# Reading a nanobody interface with ribosomal protein L38e

An arginine extends its long, charged side chain from a helix of ribosomal protein L38e from Leotiomyceta, the target of this nanobody. The site spans that helix, a second helix and the proline-containing loop that follows. All structures and effects on binding described here come from computed models of the complex and their evaluation, not from experiments.

Target sequence: MPSQVTDIKEFIEICRRKDASSAHVKKTSPQQIKFKVRCNRYLYTLVLKDQDKAEKLKQSLPPSLTISDVPKKNQKGKRVAK

Starting nanobody: QVQLQESGGGLVQAGGSLRLSCTASGRTSSIATVGWFRQAPGKEREFVATVLVLVDLADYADSVKGRFTISRDNAKNTVYLQMNSLKPEDTAVYYCAAALRGFTSDERYFNYWGQGTQVTVSS

Co-folded model of the target and the binder:
Amino acid sequence: MPSQVTDIKEFIEICRRKDASSAHVKKTSPQQIKFKVRCNRYLYTLVLKDQDKAEKLKQSLPPSLTISDVPKKNQKGKRVAK
Amino acid sequence: QVQLQESGGGLVQAGGSLRLSCTASGRTSSIATVGWFRQAPGKEREFVATVLVLVDLADYADSVKGRFTISRDNAKNTVYLQMNSLKPEDTAVYYCAAALRGFTSDERYFNYWGQGTQVTVSS
């Protein structure tokens, strides 16, 4: 059952739980950045409208938690040498 | 670079109180978390408390919960540790530390460290 969280402090607390396995950050529109954290039973979602606040939140998540940006297709190293 | 300076240590009787201060200078806008750690003679350094800069979210070691409070003054780039109901077991050198990324109690993620301040609690 998905859960939407509206409080930044609460979202960070969920990210600190032992059962939090990964987090994803996705910009779905110019004014909507979604943070998702996967726990054993639930996927928790926080929605932000401010990109600067979203960057500060990424900086503040537990360092042991794996965080990915989605989508992440910036231009670097188009070829991987064999 | 970030530099940290602790102050406020000293000698106090058991049951007493002290407030430690940690003032940050340099690239302080890059700090995500400030924490306090302590080391007693002959023991490994241990976590005491941390506070997240983004919001006032704090975490404490079980041994100090309910007695110690961490707080911040953003205008002064200063973090405080209010230590109440002190016990002889709290005797240690207390270190302020800063992490550039993450909210954590794990000392391995702290990038910058102060010189330490001695707290001695007499029985």

Residues are numbered sequentially along each chain, without an antibody numbering scheme. The nanobody's CDR2 loop lies across the helices, where its D59 forms a salt bridge with target R16. CDR1 meets target Q59, and CDR3 reaches from R16 to target P63.

All substitutions are in the nanobody. Each design is made from and compared with the reference, the best design so far, and its substitutions are kept only if it becomes the new reference.

## 1. L57I + F103M

What happens when L57I in CDR2 is combined with F103M in CDR3?

Predicted affinity increases, and this design becomes the reference. Binder L57 rests against target I12 and E13, while isoleucine also reaches K9 and R16. Binder F103 lies against R16 and shares a backbone hydrogen bond with target S60, whereas methionine only grazes R16, S60 and P63. Broader coverage of the helix may explain the gain, but neither substitution is isolated here.

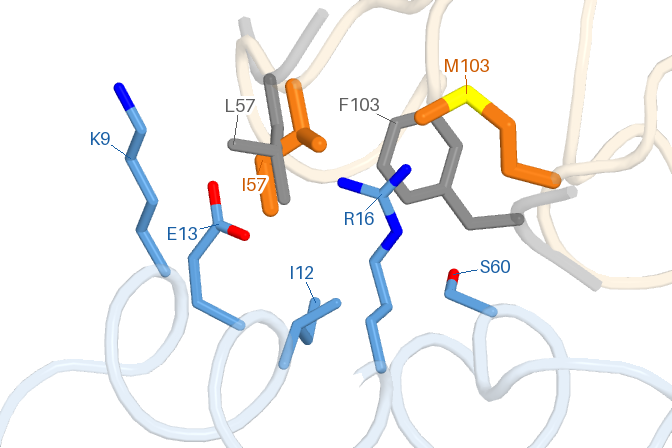
L57I + F103M with target K9, I12, E13, R16 and S60, showing old side chains in gray, new ones in orange and target residues in blue. Here and below, any dashes link polar atoms that lie close in one sampled model; the text counts only contacts that most of the models share.

## 2. V55I

How does V55I in CDR2 affect the design?

The design is predicted to bind more weakly. Valine contacts target I8 and K9, but isoleucine keeps only K9. The extra carbon may fit poorly at this end of the helix, even though the side chain stays hydrophobic.

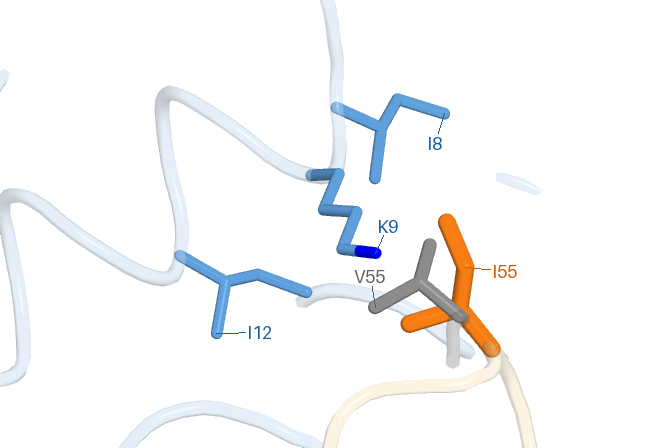
V55I beside target I8, K9 and I12.

## 3. I57T + L100Y

What follows from I57T in CDR2 together with L100Y in CDR3?

The pair scores below the reference. Threonine loses isoleucine's contact with target I12 and only brushes K9, E13 and R16. At binder position 100, leucine and tyrosine both make slight contact with target Q59. Binder M103 settles against R16, but binder D56 loses its backbone hydrogen bond to K9. The smaller, more polar threonine is the likelier cause, since it covers the helix less well.

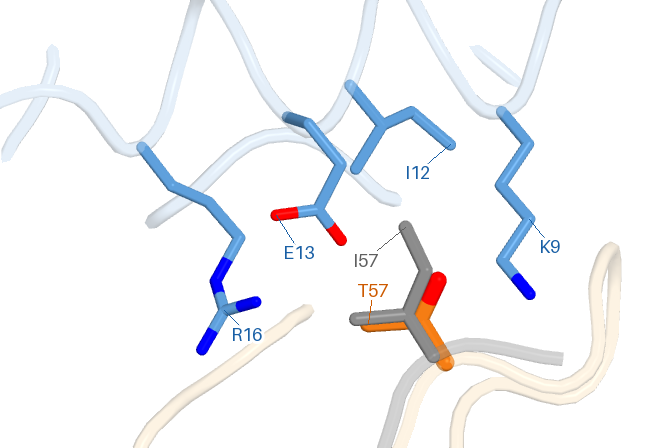
I57T with target K9, I12, E13 and R16.

## 4. L52F + G102K + Y109W

How does the nanobody respond to L52F in CDR2 with G102K + Y109W in CDR3?

The combination is predicted to be severely damaging, and no reliable binding position emerges. In the reference, binder L52 sits against target I12 and S60, G102 pairs its backbone with that of target Q59 and L61, and Y109 lies against target P63. All three replacements are larger, so crowding is plausible, but its source cannot be identified.

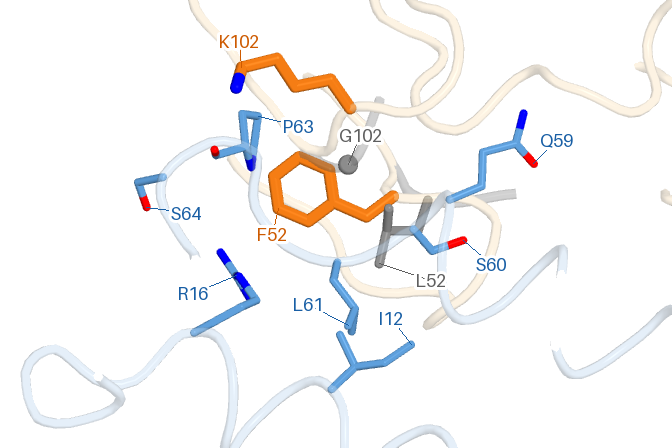
G102K and L52F laid onto the reference pose, near target I12, R16, Q59, S60, L61 and P63.

## 5. I31E + V55E + R101M

What is the effect of I31E + V55E + R101M, one substitution in each CDR?

Predicted affinity decreases sharply, leaving the arrangement of the complex uncertain. Binder I31 originally skims target K56 and Q59, V55 contacts I8 and K9, and R101 rests against P63. The nearby target lysines might seem to suit glutamate, but a charge could be costly where valine meets nonpolar surface. The individual effects remain unresolved.

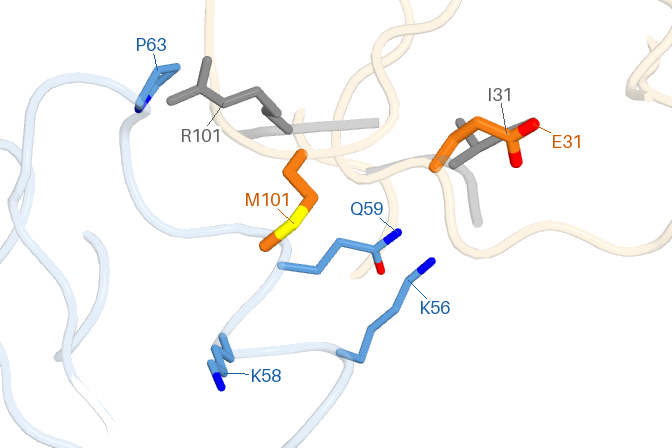
R101M and I31E laid onto the reference pose, near target K56, K58, Q59 and P63.

## 6. I57G

What does I57G do in CDR2?

The predicted effect is strongly negative, with no dependable model of the bound state. Glycine removes the side chain that spans target K9, I12, E13 and R16, and makes the loop more flexible. Together with the threonine design, this suggests that the helix needs a substantial nonpolar partner, able to cover I12 and the carbon stems of its charged neighbors.

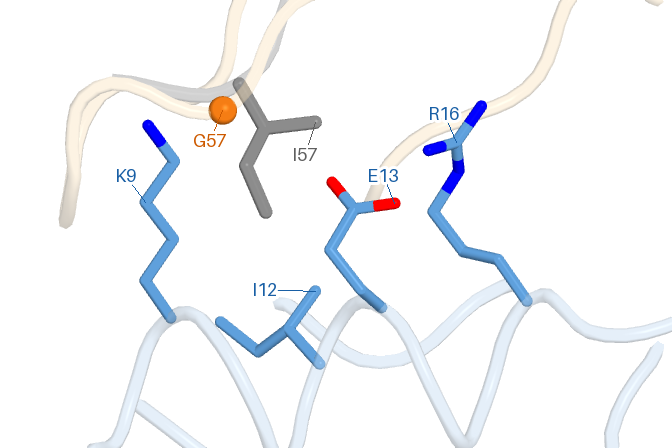
I57G beside target K9, I12, E13 and R16.

## 7. F110Y

How does F110Y in CDR3 compare with the reference?

It is predicted to be advantageous and is carried forward in the new reference. Neither ring makes lasting contact with the target, but binder M103 now lies against target R16. The added hydroxyl may act indirectly by adjusting the shape of CDR3.

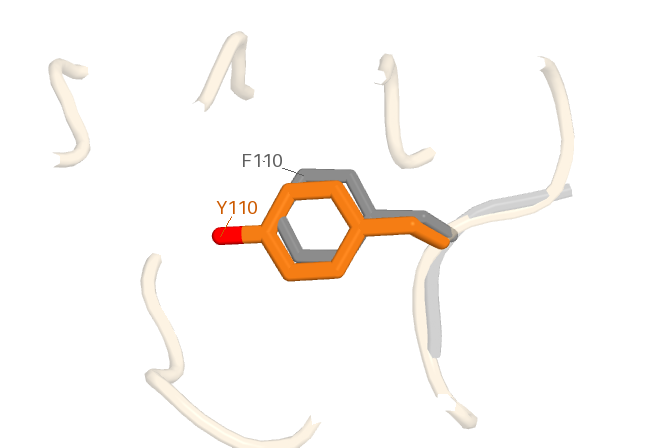
F110Y, with no target residue close enough to be drawn.

## 8. Y109V

What comes of Y109V in CDR3?

The substitution is predicted to be tolerated, with about the same result, so the reference stays. Tyrosine lies against target P63, while valine has no persistent target contact. Aromatic rings often pair well with proline, but this pairing appears dispensable.

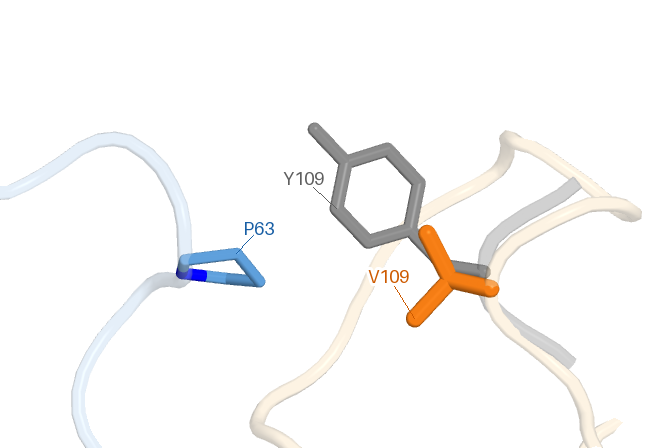
Y109V near target P63.

## 9. L100Y

What does L100Y in CDR3 do on its own?

Predicted affinity is essentially unchanged, and leucine is retained. In the current reference, binder L100 makes a backbone hydrogen bond to target Q59, which tyrosine merely grazes. That bond seems to matter little. The result also points toward I57T as the cause of the loss in design 3, although the reference has since changed.

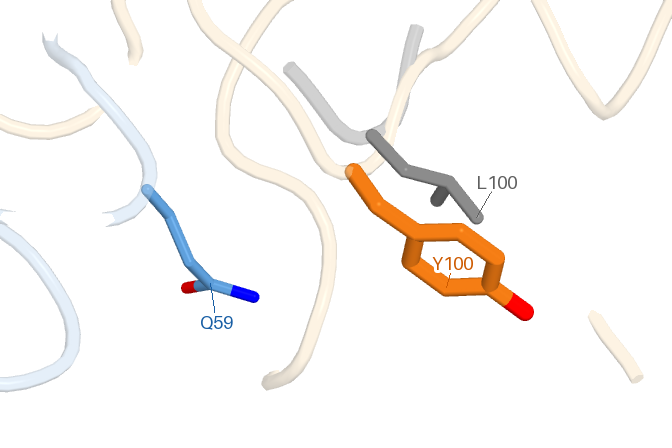
L100Y beside target Q59.

## 10. R101T

How does the design fare with R101T in CDR3?

It scores level with the reference and is not adopted. Arginine rests against target P63 and hydrogen-bonds to its backbone, whereas threonine makes only light contact with Q59 and P63. Binder T104 comes to lie against P63, which may compensate.

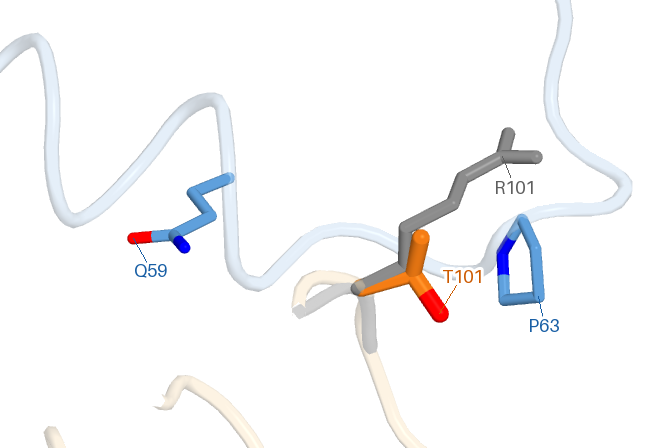
R101T near target Q59 and P63.

## 11. D59L + R101K + G102A

What results from D59L in CDR2 with R101K + G102A in CDR3?

This design is predicted to bind much more weakly. Leucine cannot form aspartate's salt bridge and hardly reaches target R16. Lysine gives up arginine's contacts with target P63 and only brushes Q59. Alanine keeps glycine's backbone bond with target Q59 and adds contact with P62 and P63.

Elsewhere, binder S30 and L100 lose their backbone bonds to target Q59, and binder I57 separates from R16. Since position 101 accepts threonine, the lost salt bridge or a loop shifted by alanine seems the likelier cause, though neither is tested alone.

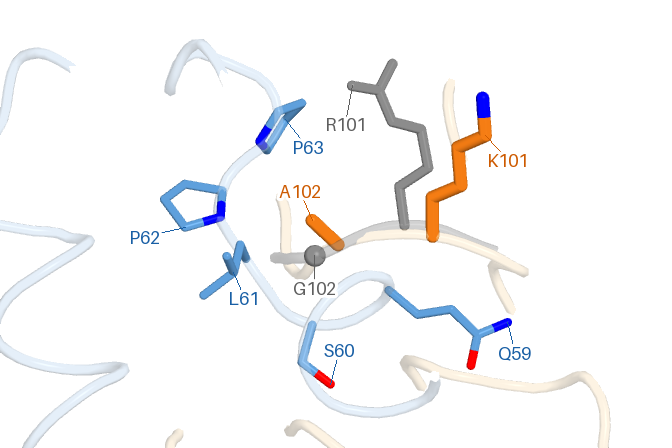
G102A and R101K with target Q59, S60, L61, P62 and P63.

## 12. L54S

What changes with L54S in CDR2?

The design scores far below the reference. Binder L54 nestles against target K56 and L57. Serine trades those contacts for a hydrogen bond to target S60, and binder I57 loses contact with R16. The new bond apparently cannot make up for the lost nonpolar packing.

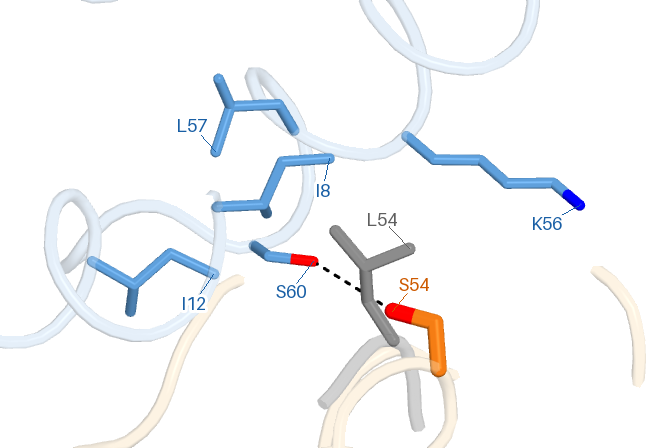
L54S among target I8, I12, K56, L57 and S60.

## 13. V53K + D56F + E107P

What is the outcome of V53K + D56F in CDR2 with E107P in CDR3?

The design is predicted to bind more tightly, and all three substitutions enter the reference. Binder positions 53 and 107 have no consistent target contact before or after, and F56 keeps aspartate's backbone hydrogen bond to target K9.

The new contacts arise elsewhere: binder L54 reaches target S60, G102 adds a backbone bond with L61, and T104 meets P63. The loops may be better seated, but no single substitution can be credited.

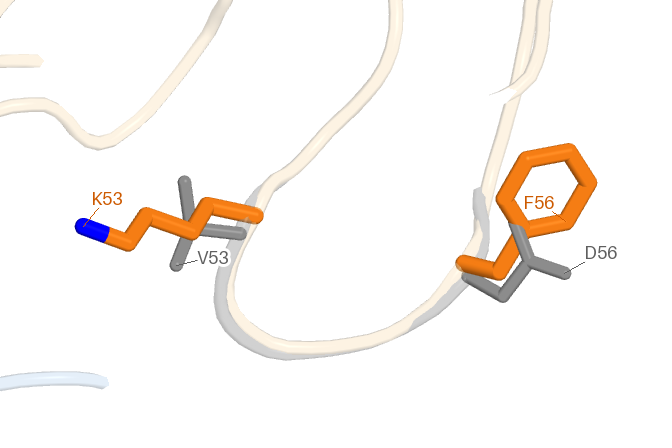
D56F and V53K, with no target residue close enough to be drawn.

## 14. L52N

How does L52N in CDR2 affect the complex?

The substitution is predicted to be highly damaging, and the nanobody can no longer be placed with confidence. Leucine contacts target I12 and S60, between the helices. Asparagine is similar in size but polar, and its amide is probably poorly suited to burial against I12.

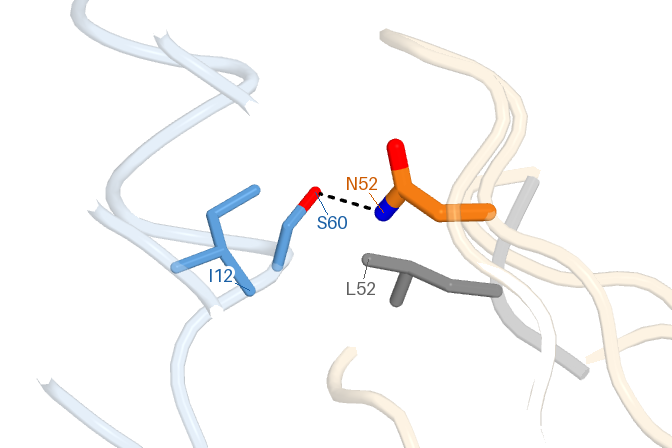
L52N beside target I12 and S60.

## 15. L54I + I57Q + T104L

What happens with L54I + I57Q in CDR2 and T104L in CDR3?

Predicted affinity decreases greatly, and no trustworthy bound arrangement is found. In the reference, binder L54 contacts target K56, L57 and S60, I57 spans K9, I12, E13 and R16, and T104 meets P63. A polar glutamine may suit position 57 poorly, consistent with the threonine design, but altered branching at 54 or added bulk at 104 could also contribute.

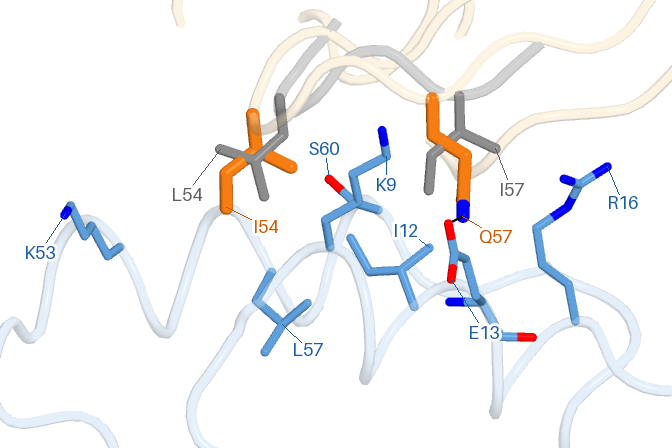
L54I and I57Q laid near target K9, I12, E13, R16, K53, L57 and S60.

## 16. M103F

What does M103F, restoring the starting residue in CDR3, do?

The predicted effect is negative, so methionine stays. Both side chains lie against target R16, and phenylalanine adds a backbone bond with target L61. However, binder L54 loses target S60, and binder R101 loses its packing and hydrogen bond with P63. Flexible methionine may accommodate the neighboring contacts better than a rigid ring does in this setting.

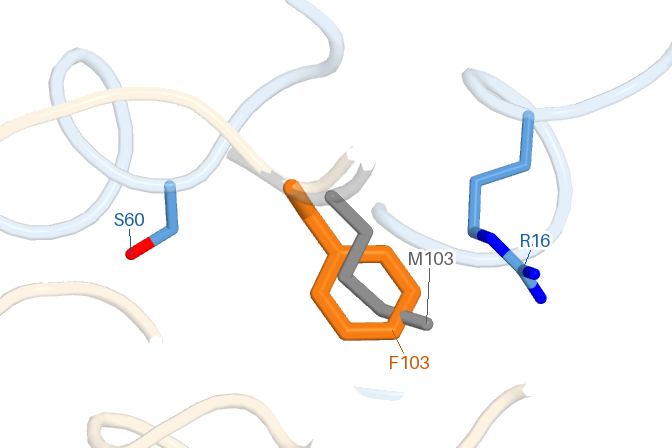
M103F beside target R16 and S60.

## The resulting nanobody

Design 13 is the best overall, carrying V53K + D56F + L57I + F103M + E107P + F110Y. It scores far above the starting nanobody, and its interface is predicted with confidence.

Final sequence: QVQLQESGGGLVQAGGSLRLSCTASGRTSSIATVGWFRQAPGKEREFVATVLKLVFIADYADSVKGRFTISRDNAKNTVYLQMNSLKPEDTAVYYCAAALRGMTSDPRYYNYWGQGTQVTVSS

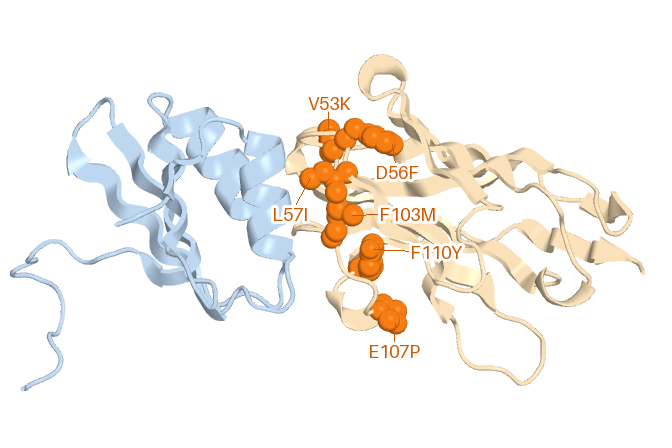
The whole final complex, with the target in pale blue, the nanobody in pale orange and side chains that differ from the start as orange spheres.

## What this target wants from a binder

The predictions favor a nonpolar CDR2 surface across the helices. Leucine suits binder position 52, against target I12 and S60, and position 54, against target K56, L57 and S60. Isoleucine at binder 57 covers target K9, I12, E13 and R16, and valine is preferred to isoleucine at 55.

At target R16, the models favor methionine over phenylalanine at binder 103. Keeping binder D59 for the salt bridge and G102 for close backbone pairing with target Q59 and L61 also looks prudent, although both are changed only in combinations.

Binder positions 100, 101 and 109 each tolerate the single substitution tried, and residues without direct contact, such as 110, can improve the prediction. The changes most clearly disfavored are those that strip away or make polar the side chains at binder 52, 54 and 57.